Scientist: The target is an anti-sigma factor antagonist from a Lentisphaerota bacterium, possibly one domain of it: MEIITEKVGTVLKMSIKGRLVVSTTEEFKNALADAVVENQQIVLDLTEMSYIDSSGLGAMVFAQQKLSEKGGELRLAGLQPKPRIVFDITKVYRIFEIFDSVDMAIESFNSNA

The starting binder is a nanobody: QVQLVESGGGLVQPGGSLRLSCAASGSLSRFFIVGWYRQAPGEQRESVASMVLVDTLIYADSVKGRFTISRDNAKNTVALQMNSLKPEDTAVYYCHATDFERRRFVKYWGQGTQVTVSS

In silico complex, binder last:
Amino acid sequence: MEIITEKVGTVLKMSIKGRLVVSTTEEFKNALADAVVENQQIVLDLTEMSYIDSSGLGAMVFAQQKLSEKGGELRLAGLQPKPRIVFDITKVYRIFEIFDSVDMAIESFNSNA
Amino acid sequence: QVQLVESGGGLVQPGGSLRLSCAASGSLSRFFIVGWYRQAPGEQRESVASMVLVDTLIYADSVKGRFTISRDNAKNTVALQMNSLKPEDTAVYYCHATDFERRRFVKYWGQGTQVTVSS
């Protein structure tokens, strides 16, 4: 699993490549925790995320709660069909705004100004 | 209305252990997040341990390996086992539960229980 971060204006883009499962989730949790400390607007680019389990979803839900406490938000982009099934089963789609592309997700923070 | 009641706080020597318990008046399984926060004098309330989506456990770096969150569905309680306690763990510990309602997070808090780690 690979994590790449990039600031785009006030937005931190975090791109995930590969699988988010118990064996790789600790790295993801730590990256999200650091991002939440430093940023209020985060986009998760899930375009190259091939799989996610409940541990990866739990990390995302926790980060969203933390961001909401400081007036921020975690928005998602590029969620693929296979991982989307896990979002549907767990109903976590209720908590997140999910965009078809990273550009749409980043721009969504500007339109809320 | 959900009521959360903590118990198990107290005074303990460095290196000692305590077990905190939180009893809920309603089912804990309805919440996205259940767990423990703490607040030391003059500081902001911080997350200590959380159980997210029933079975995902998240710990603050400062307590990893020393604290364990668990739940008892039959008793409708969540517990925090605190081992190898340090003076910097001294704080009021709060049970919390979080749901998502009407497009926002809604948090419920207990009254808090004092933990003091001192020789």

Where do they meet?

Colleague: Mainly along the target's helical stretch from Ser54 to Glu69, and around its Arg94 and Ile95. Numbering is sequential along each chain, not by an antibody scheme. All structures and binding changes here are computed, with no measurement to confirm them.

Scientist: The starting nanobody is our first reference. Its Arg103 has no steady contact, while Phe105 touches target Gln64, Gln65, Ser68 and Ile95. Do R103F and F105L favour binding?

Colleague: They favour predicted binding, and this mutant becomes the reference. Phe103 lies against target Arg94 through Glu97 and bonds backbone to backbone with Arg94. Leu105 keeps Gln65 and Ser68, and binder Asp99 gains a salt bridge to Arg94. The wider coverage probably helps, though neither substitution is isolated.

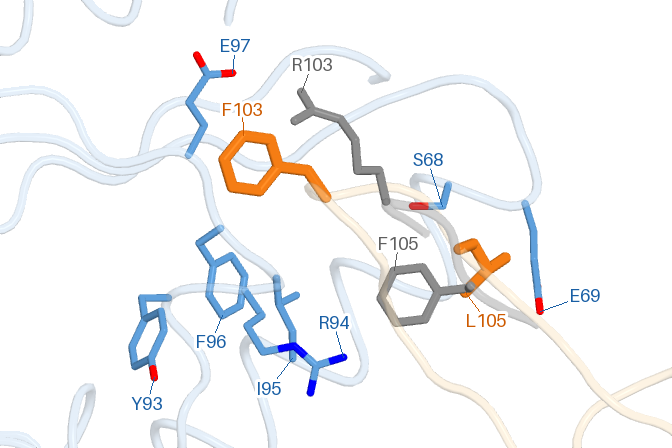
R103F and F105L near target Ser68 and Arg94 to Glu97, with old side chains gray, new ones orange and target residues blue. Here and below, any dashes link polar atoms that lie close in one sampled model; some don't hold up in repeat predictions, and the text doesn't count them.

Scientist: Do D99S and L105F, changing that bridging aspartate and the leucine on target Gln65 and Ser68, make the binder less effective?

Colleague: Yes, far less, by prediction. Phe105 regains its earlier contacts, but Ser99 has no steady partner. Losing the salt bridge is a likely cost.

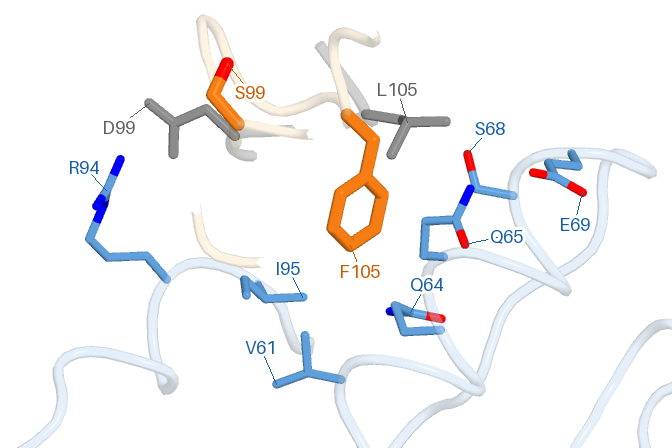
D99S and L105F near target Gln65, Ser68 and Arg94.

Scientist: Binder Thr56 hydrogen-bonds to target Ser54's backbone, and Lys107 pairs with target Glu69. How would you characterise T56S with K107Q?

Colleague: Predicted binding is about unchanged, so the reference stays. Both new side chains only graze the target, suggesting those polar links are dispensable.

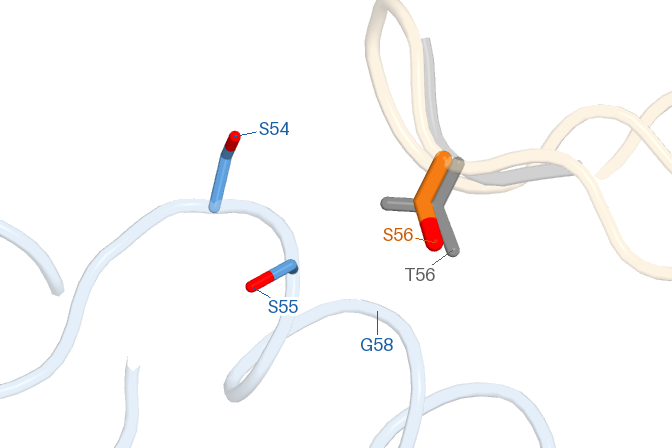
T56S beside target Ser54, Ser55 and Gly58.

Scientist: Binder Val52 rests on target Gly58, Val61 and Phe62, and Asp99 pairs with Arg94. Do V52I and D99Q favour binding?

Colleague: They strongly disfavour it in the prediction. No reliable bound arrangement emerges, so contacts cannot explain why.

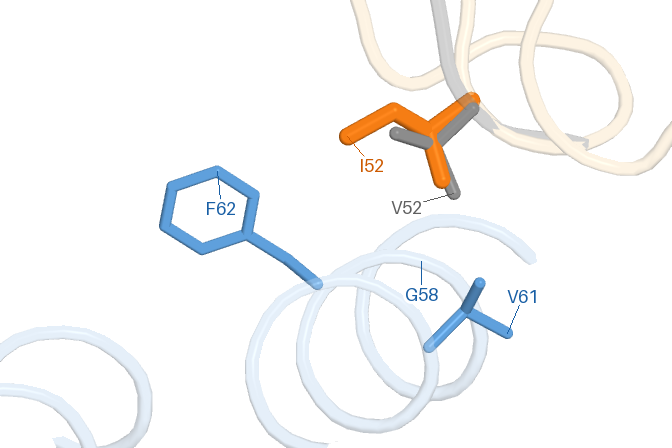
V52I beside target Gly58, Val61 and Phe62.

Scientist: Binder Phe32 covers target Lys91, Val92, Arg94 and Ile95, while Phe100 touches Gln64 and Ile95. Do F32R and F100Q make the binder less effective?

Colleague: Yes, it is predicted to be far less effective, and cannot be placed with confidence. Two polar replacements may suit this partly nonpolar patch poorly.

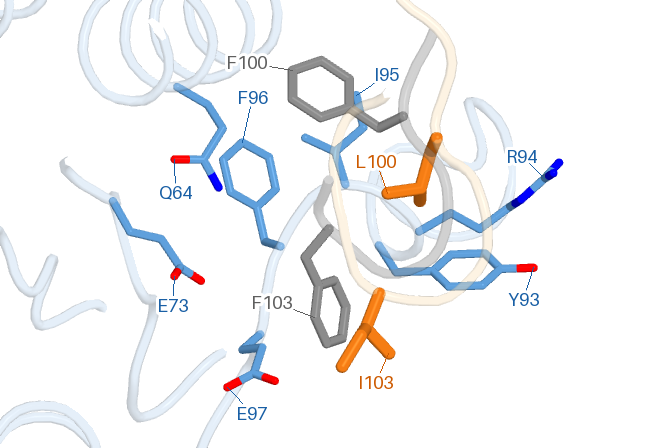
F100L and F103I near target Arg94, Ile95 and Glu97.

Scientist: Before that pair in the order of mutants comes F100L with F103I, changing the binder's rings on target Gln64 and on Arg94 through Glu97. What is its binding outcome?

Colleague: Greatly impaired predicted binding. Leu100 still reaches target Arg94 and Ile95, but Ile103 merely brushes Glu97, and the Asp99 bridge disappears. The smaller side chains probably support this loop poorly. Neither this pair nor F32R with F100Q is kept.

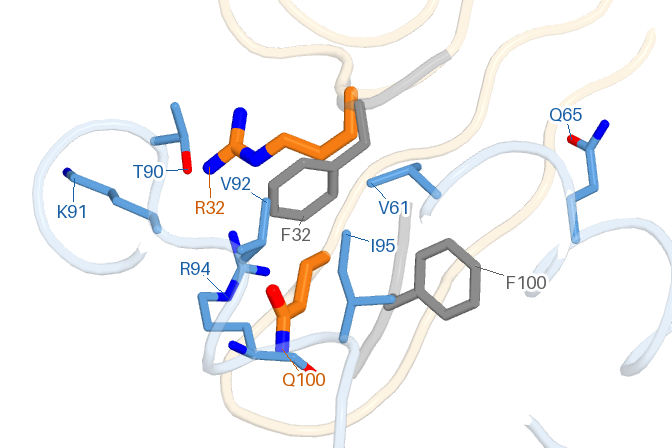
F32R and F100Q laid onto the earlier design's pose, near target Lys91, Val92, Arg94 and Ile95.

Scientist: Binder Ile58 touches target Phe62, and Lys107 contacts Gln65 and Glu69. Do I58F and K107Q favour binding?

Colleague: They favour predicted binding, and both enter the reference. Phe58 spans target Lys29, Gly58, Ala59 and Phe62, while Gln107 hydrogen-bonds to Glu69. The ring plausibly fills space above the small glycine and alanine, though its contribution is not isolated.

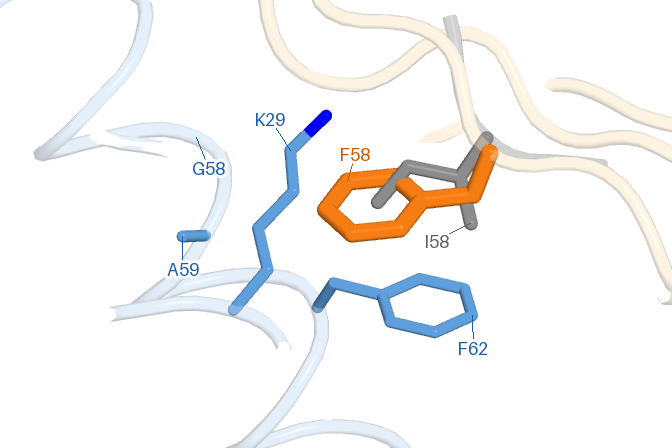
I58F beside target Lys29, Gly58, Ala59 and Phe62.

Scientist: Binder Ile33 touches target Val61 and Gln65, and Val52 touches Gly58, Val61 and Phe62. Do I33V and V52I make the binder less effective?

Colleague: Yes, as modelled. Val33 loses target Val61. Ile52 keeps the same partners, but binder Phe58 loses Lys29, Gly58 and Ala59, perhaps displaced by the extra bulk.

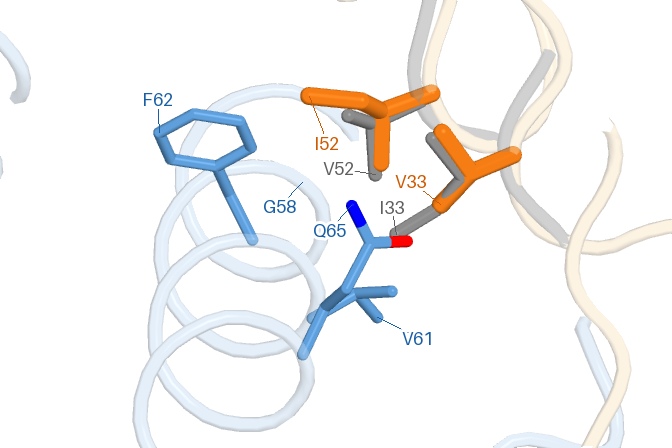
I33V and V52I near target Gly58, Val61, Phe62 and Gln65.

Scientist: Binder Asp99 pairs with target Arg94, and Gln107 bonds to Glu69. Characterise D99N with Q107G.

Colleague: Computed binding is greatly impaired, with no dependable pose. Asparagine resembles aspartate but is neutral, so charge may matter, although glycine could also loosen the loop.

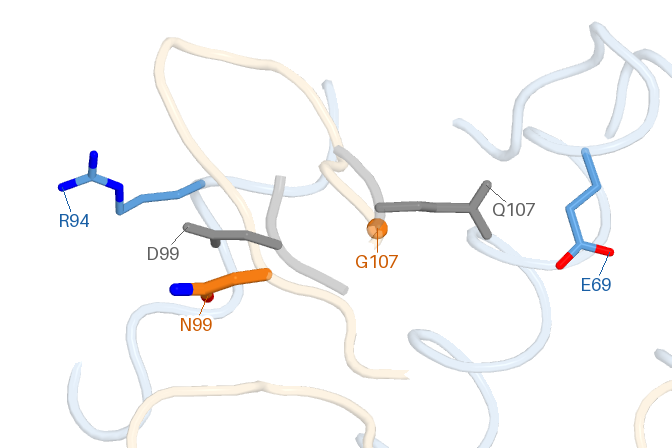
D99N and Q107G with target Glu69 and Arg94.

Scientist: Binder Ile33 sits on target Val61 and Gln65, and Phe100 on Gln64 and Ile95. Do I33T and F100L favour binding?

Colleague: They strongly disfavour predicted binding. Thr33 hydrogen-bonds to target Gln65 but leaves Val61, and Leu100 touches Arg94 and Ile95 but loses the backbone hydrogen bond to Arg94. One new polar link probably cannot repay the lost packing and bonds.

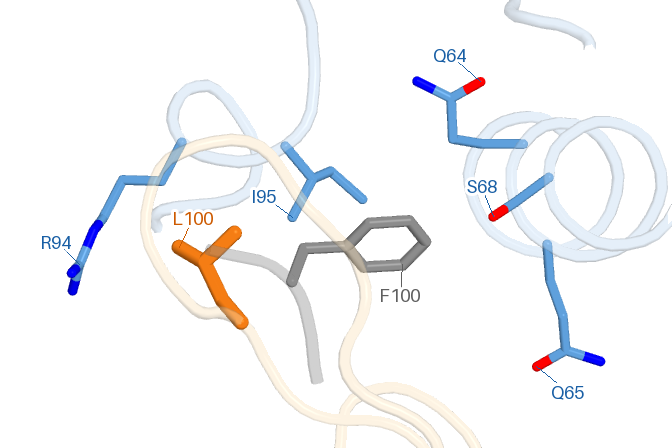
F100L near target Gln64, Arg94 and Ile95.

Scientist: Binder Thr98 hydrogen-bonds to target Gln65. Does T98S with F100W, changing that same ring on Gln64 and Ile95, make the binder less effective?

Colleague: No, more effective by prediction, and this mutant becomes the reference. Ser98 keeps the bond, while Trp100 adds target Val61 and Gln65, though binder Gln107 loses its bond to Glu69. The larger ring may better span the two target patches, but the substitutions are not separated.

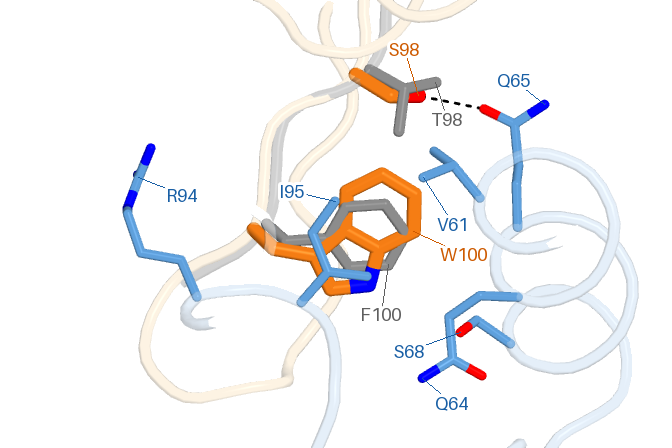
T98S and F100W near target Val61, Gln64, Gln65 and Ile95.

Scientist: Binder Ile33 contacts target Val61 and Gln65, and Thr56 contacts Ser54 and Gly58. What is the outcome of I33L with T56D?

Colleague: Essentially unchanged predicted binding, so neither is kept. Leu33 loses target Val61, while Asp56 trades the Ser54 bond for a salt bridge to Lys29. Gains and losses may cancel.

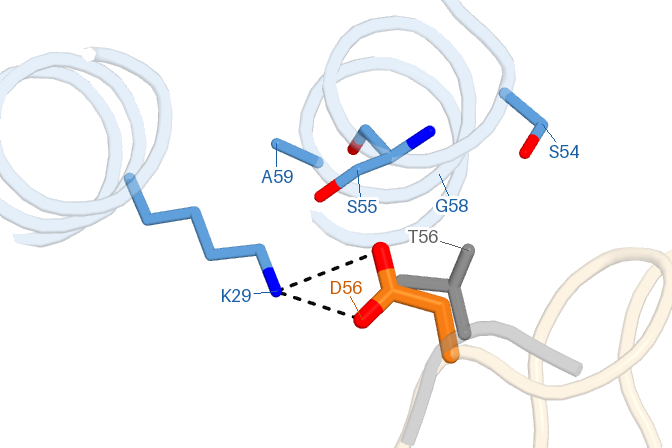
T56D near target Lys29, Ser54 and Gly58.

Scientist: Binder His96 and Gln107 only skim target Gln65, the latter also Glu69. Do H96Y and Q107Y favour or disfavour binding?

Colleague: Neither appreciably, as computed, and the reference stands. Tyr96 hydrogen-bonds to target Gln65 and Tyr107 to Glu69. These bonds may merely replace ones made with water.

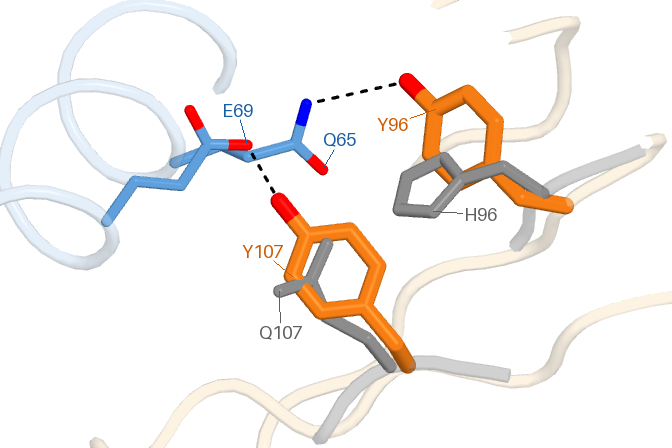
H96Y and Q107Y beside target Gln65 and Glu69.

Scientist: Binder Phe32 covers target Lys91, Val92, Arg94 and Ile95, and Trp100 covers Val61, Gln64, Gln65 and Ile95. Do F32W and W100E make the binder less effective?

Colleague: Yes, far less in the prediction. Trp32 loses target Arg94. Glu100 forms a salt bridge with that arginine, but the Asp99 bridge and Trp100's broad packing vanish. A second acid may simply compete for one partner.

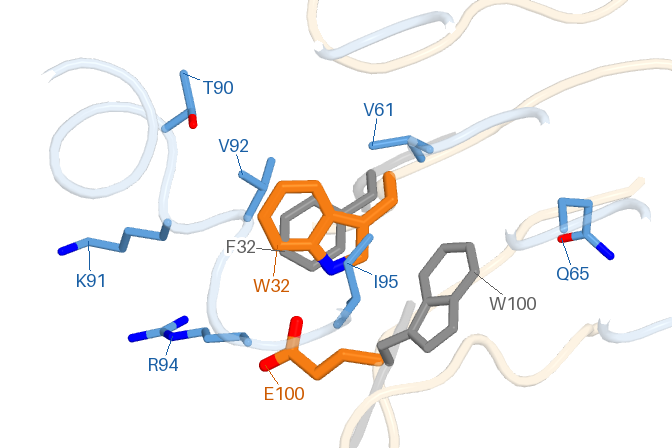
F32W and W100E near target Val61, Val92, Arg94 and Ile95.

Scientist: Binder Phe58 lies on target Lys29, Gly58, Ala59 and Phe62, and Phe103 on Arg94, Phe96 and Glu97. Characterise F58Q with F103L.

Colleague: Impaired predicted binding. Gln58 retains only target Phe62. Leu103 keeps the backbone bond and touches Ile95, Phe96 and Glu97. Losing either flat ring could be responsible.

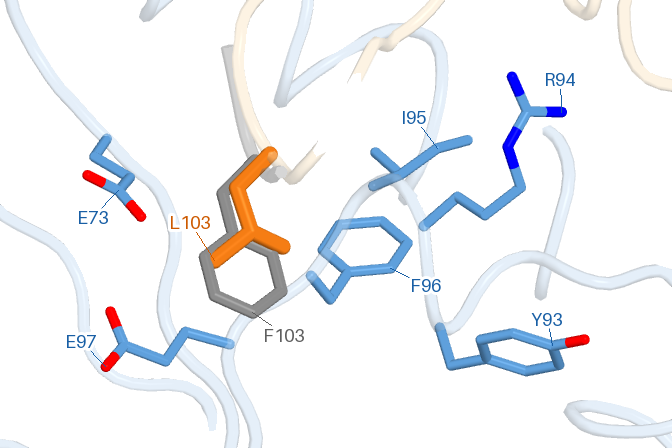
F103L beside target Arg94 to Glu97.

Scientist: Binder Leu53 nestles against target Leu57, Gly58 and Val61, while Arg102 hardly reaches Arg94. Do L53G and R102L favour binding?

Colleague: They strongly disfavour modelled binding. Gly53 makes no steady contact and Leu102 stays peripheral, so the emptied hydrophobic site is the likelier cause.

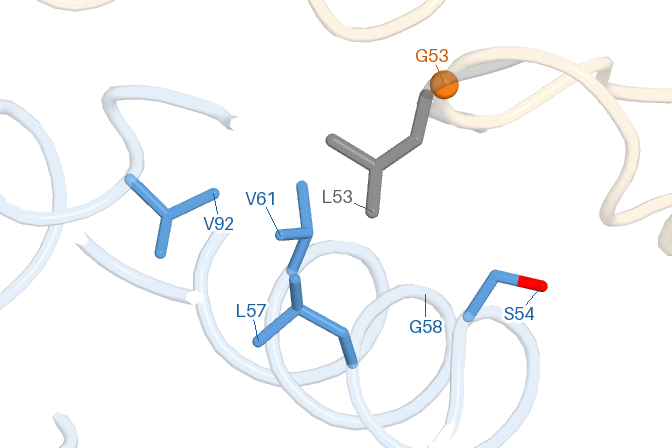
L53G beside target Leu57, Gly58 and Val61.

Scientist: Binder Ile33 meets target Val61 and Gln65, and Phe103 meets Arg94, Phe96 and Glu97. Do I33L and F103M make the binder less effective?

Colleague: Yes, by prediction. Leu33 again misses target Val61, and Met103 keeps the backbone bond to Arg94 but no longer packs against it. Both losses may contribute.

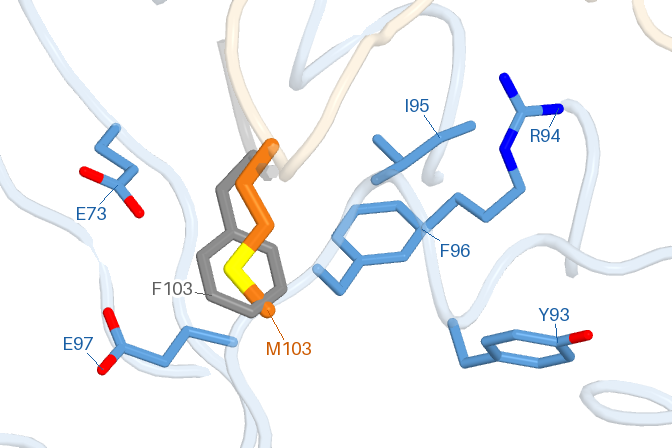
F103M beside target Arg94, Phe96 and Glu97.

Scientist: Which design is best overall?

Colleague: The one carrying I58F, T98S, F100W, R103F, F105L and K107Q, predicted to bind far better than the start, with a confidently modelled interface: QVQLVESGGGLVQPGGSLRLSCAASGSLSRFFIVGWYRQAPGEQRESVASMVLVDTLFYADSVKGRFTISRDNAKNTVALQMNSLKPEDTAVYYCHASDWERFRLVQYWGQGTQVTVSS

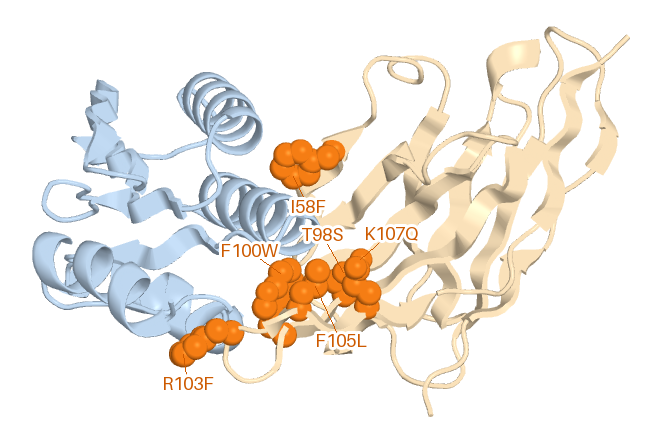
The final complex, with the target pale blue, the binder pale orange and side chains that differ from the start as orange spheres.

Scientist: What does this target want from a binder?

Colleague: The predictions favour aromatic coverage: Phe58 over target Gly58, Ala59 and Phe62, Trp100 between target Val61 and Ile95, and Phe32 and Phe103 around target Arg94. They also favour an acidic Asp99 facing that arginine, with the binder's aliphatic Ile33, Val52 and Leu53 around target Val61. Binder positions 56, 96 and 107 appear more tolerant.

They argue against neutralising binder position 99, stripping the side chain from 53, or swapping those rings for smaller or polar residues, and extra polar bonds alone promise little. Since substitutions come in pairs, each position's preference remains an inference.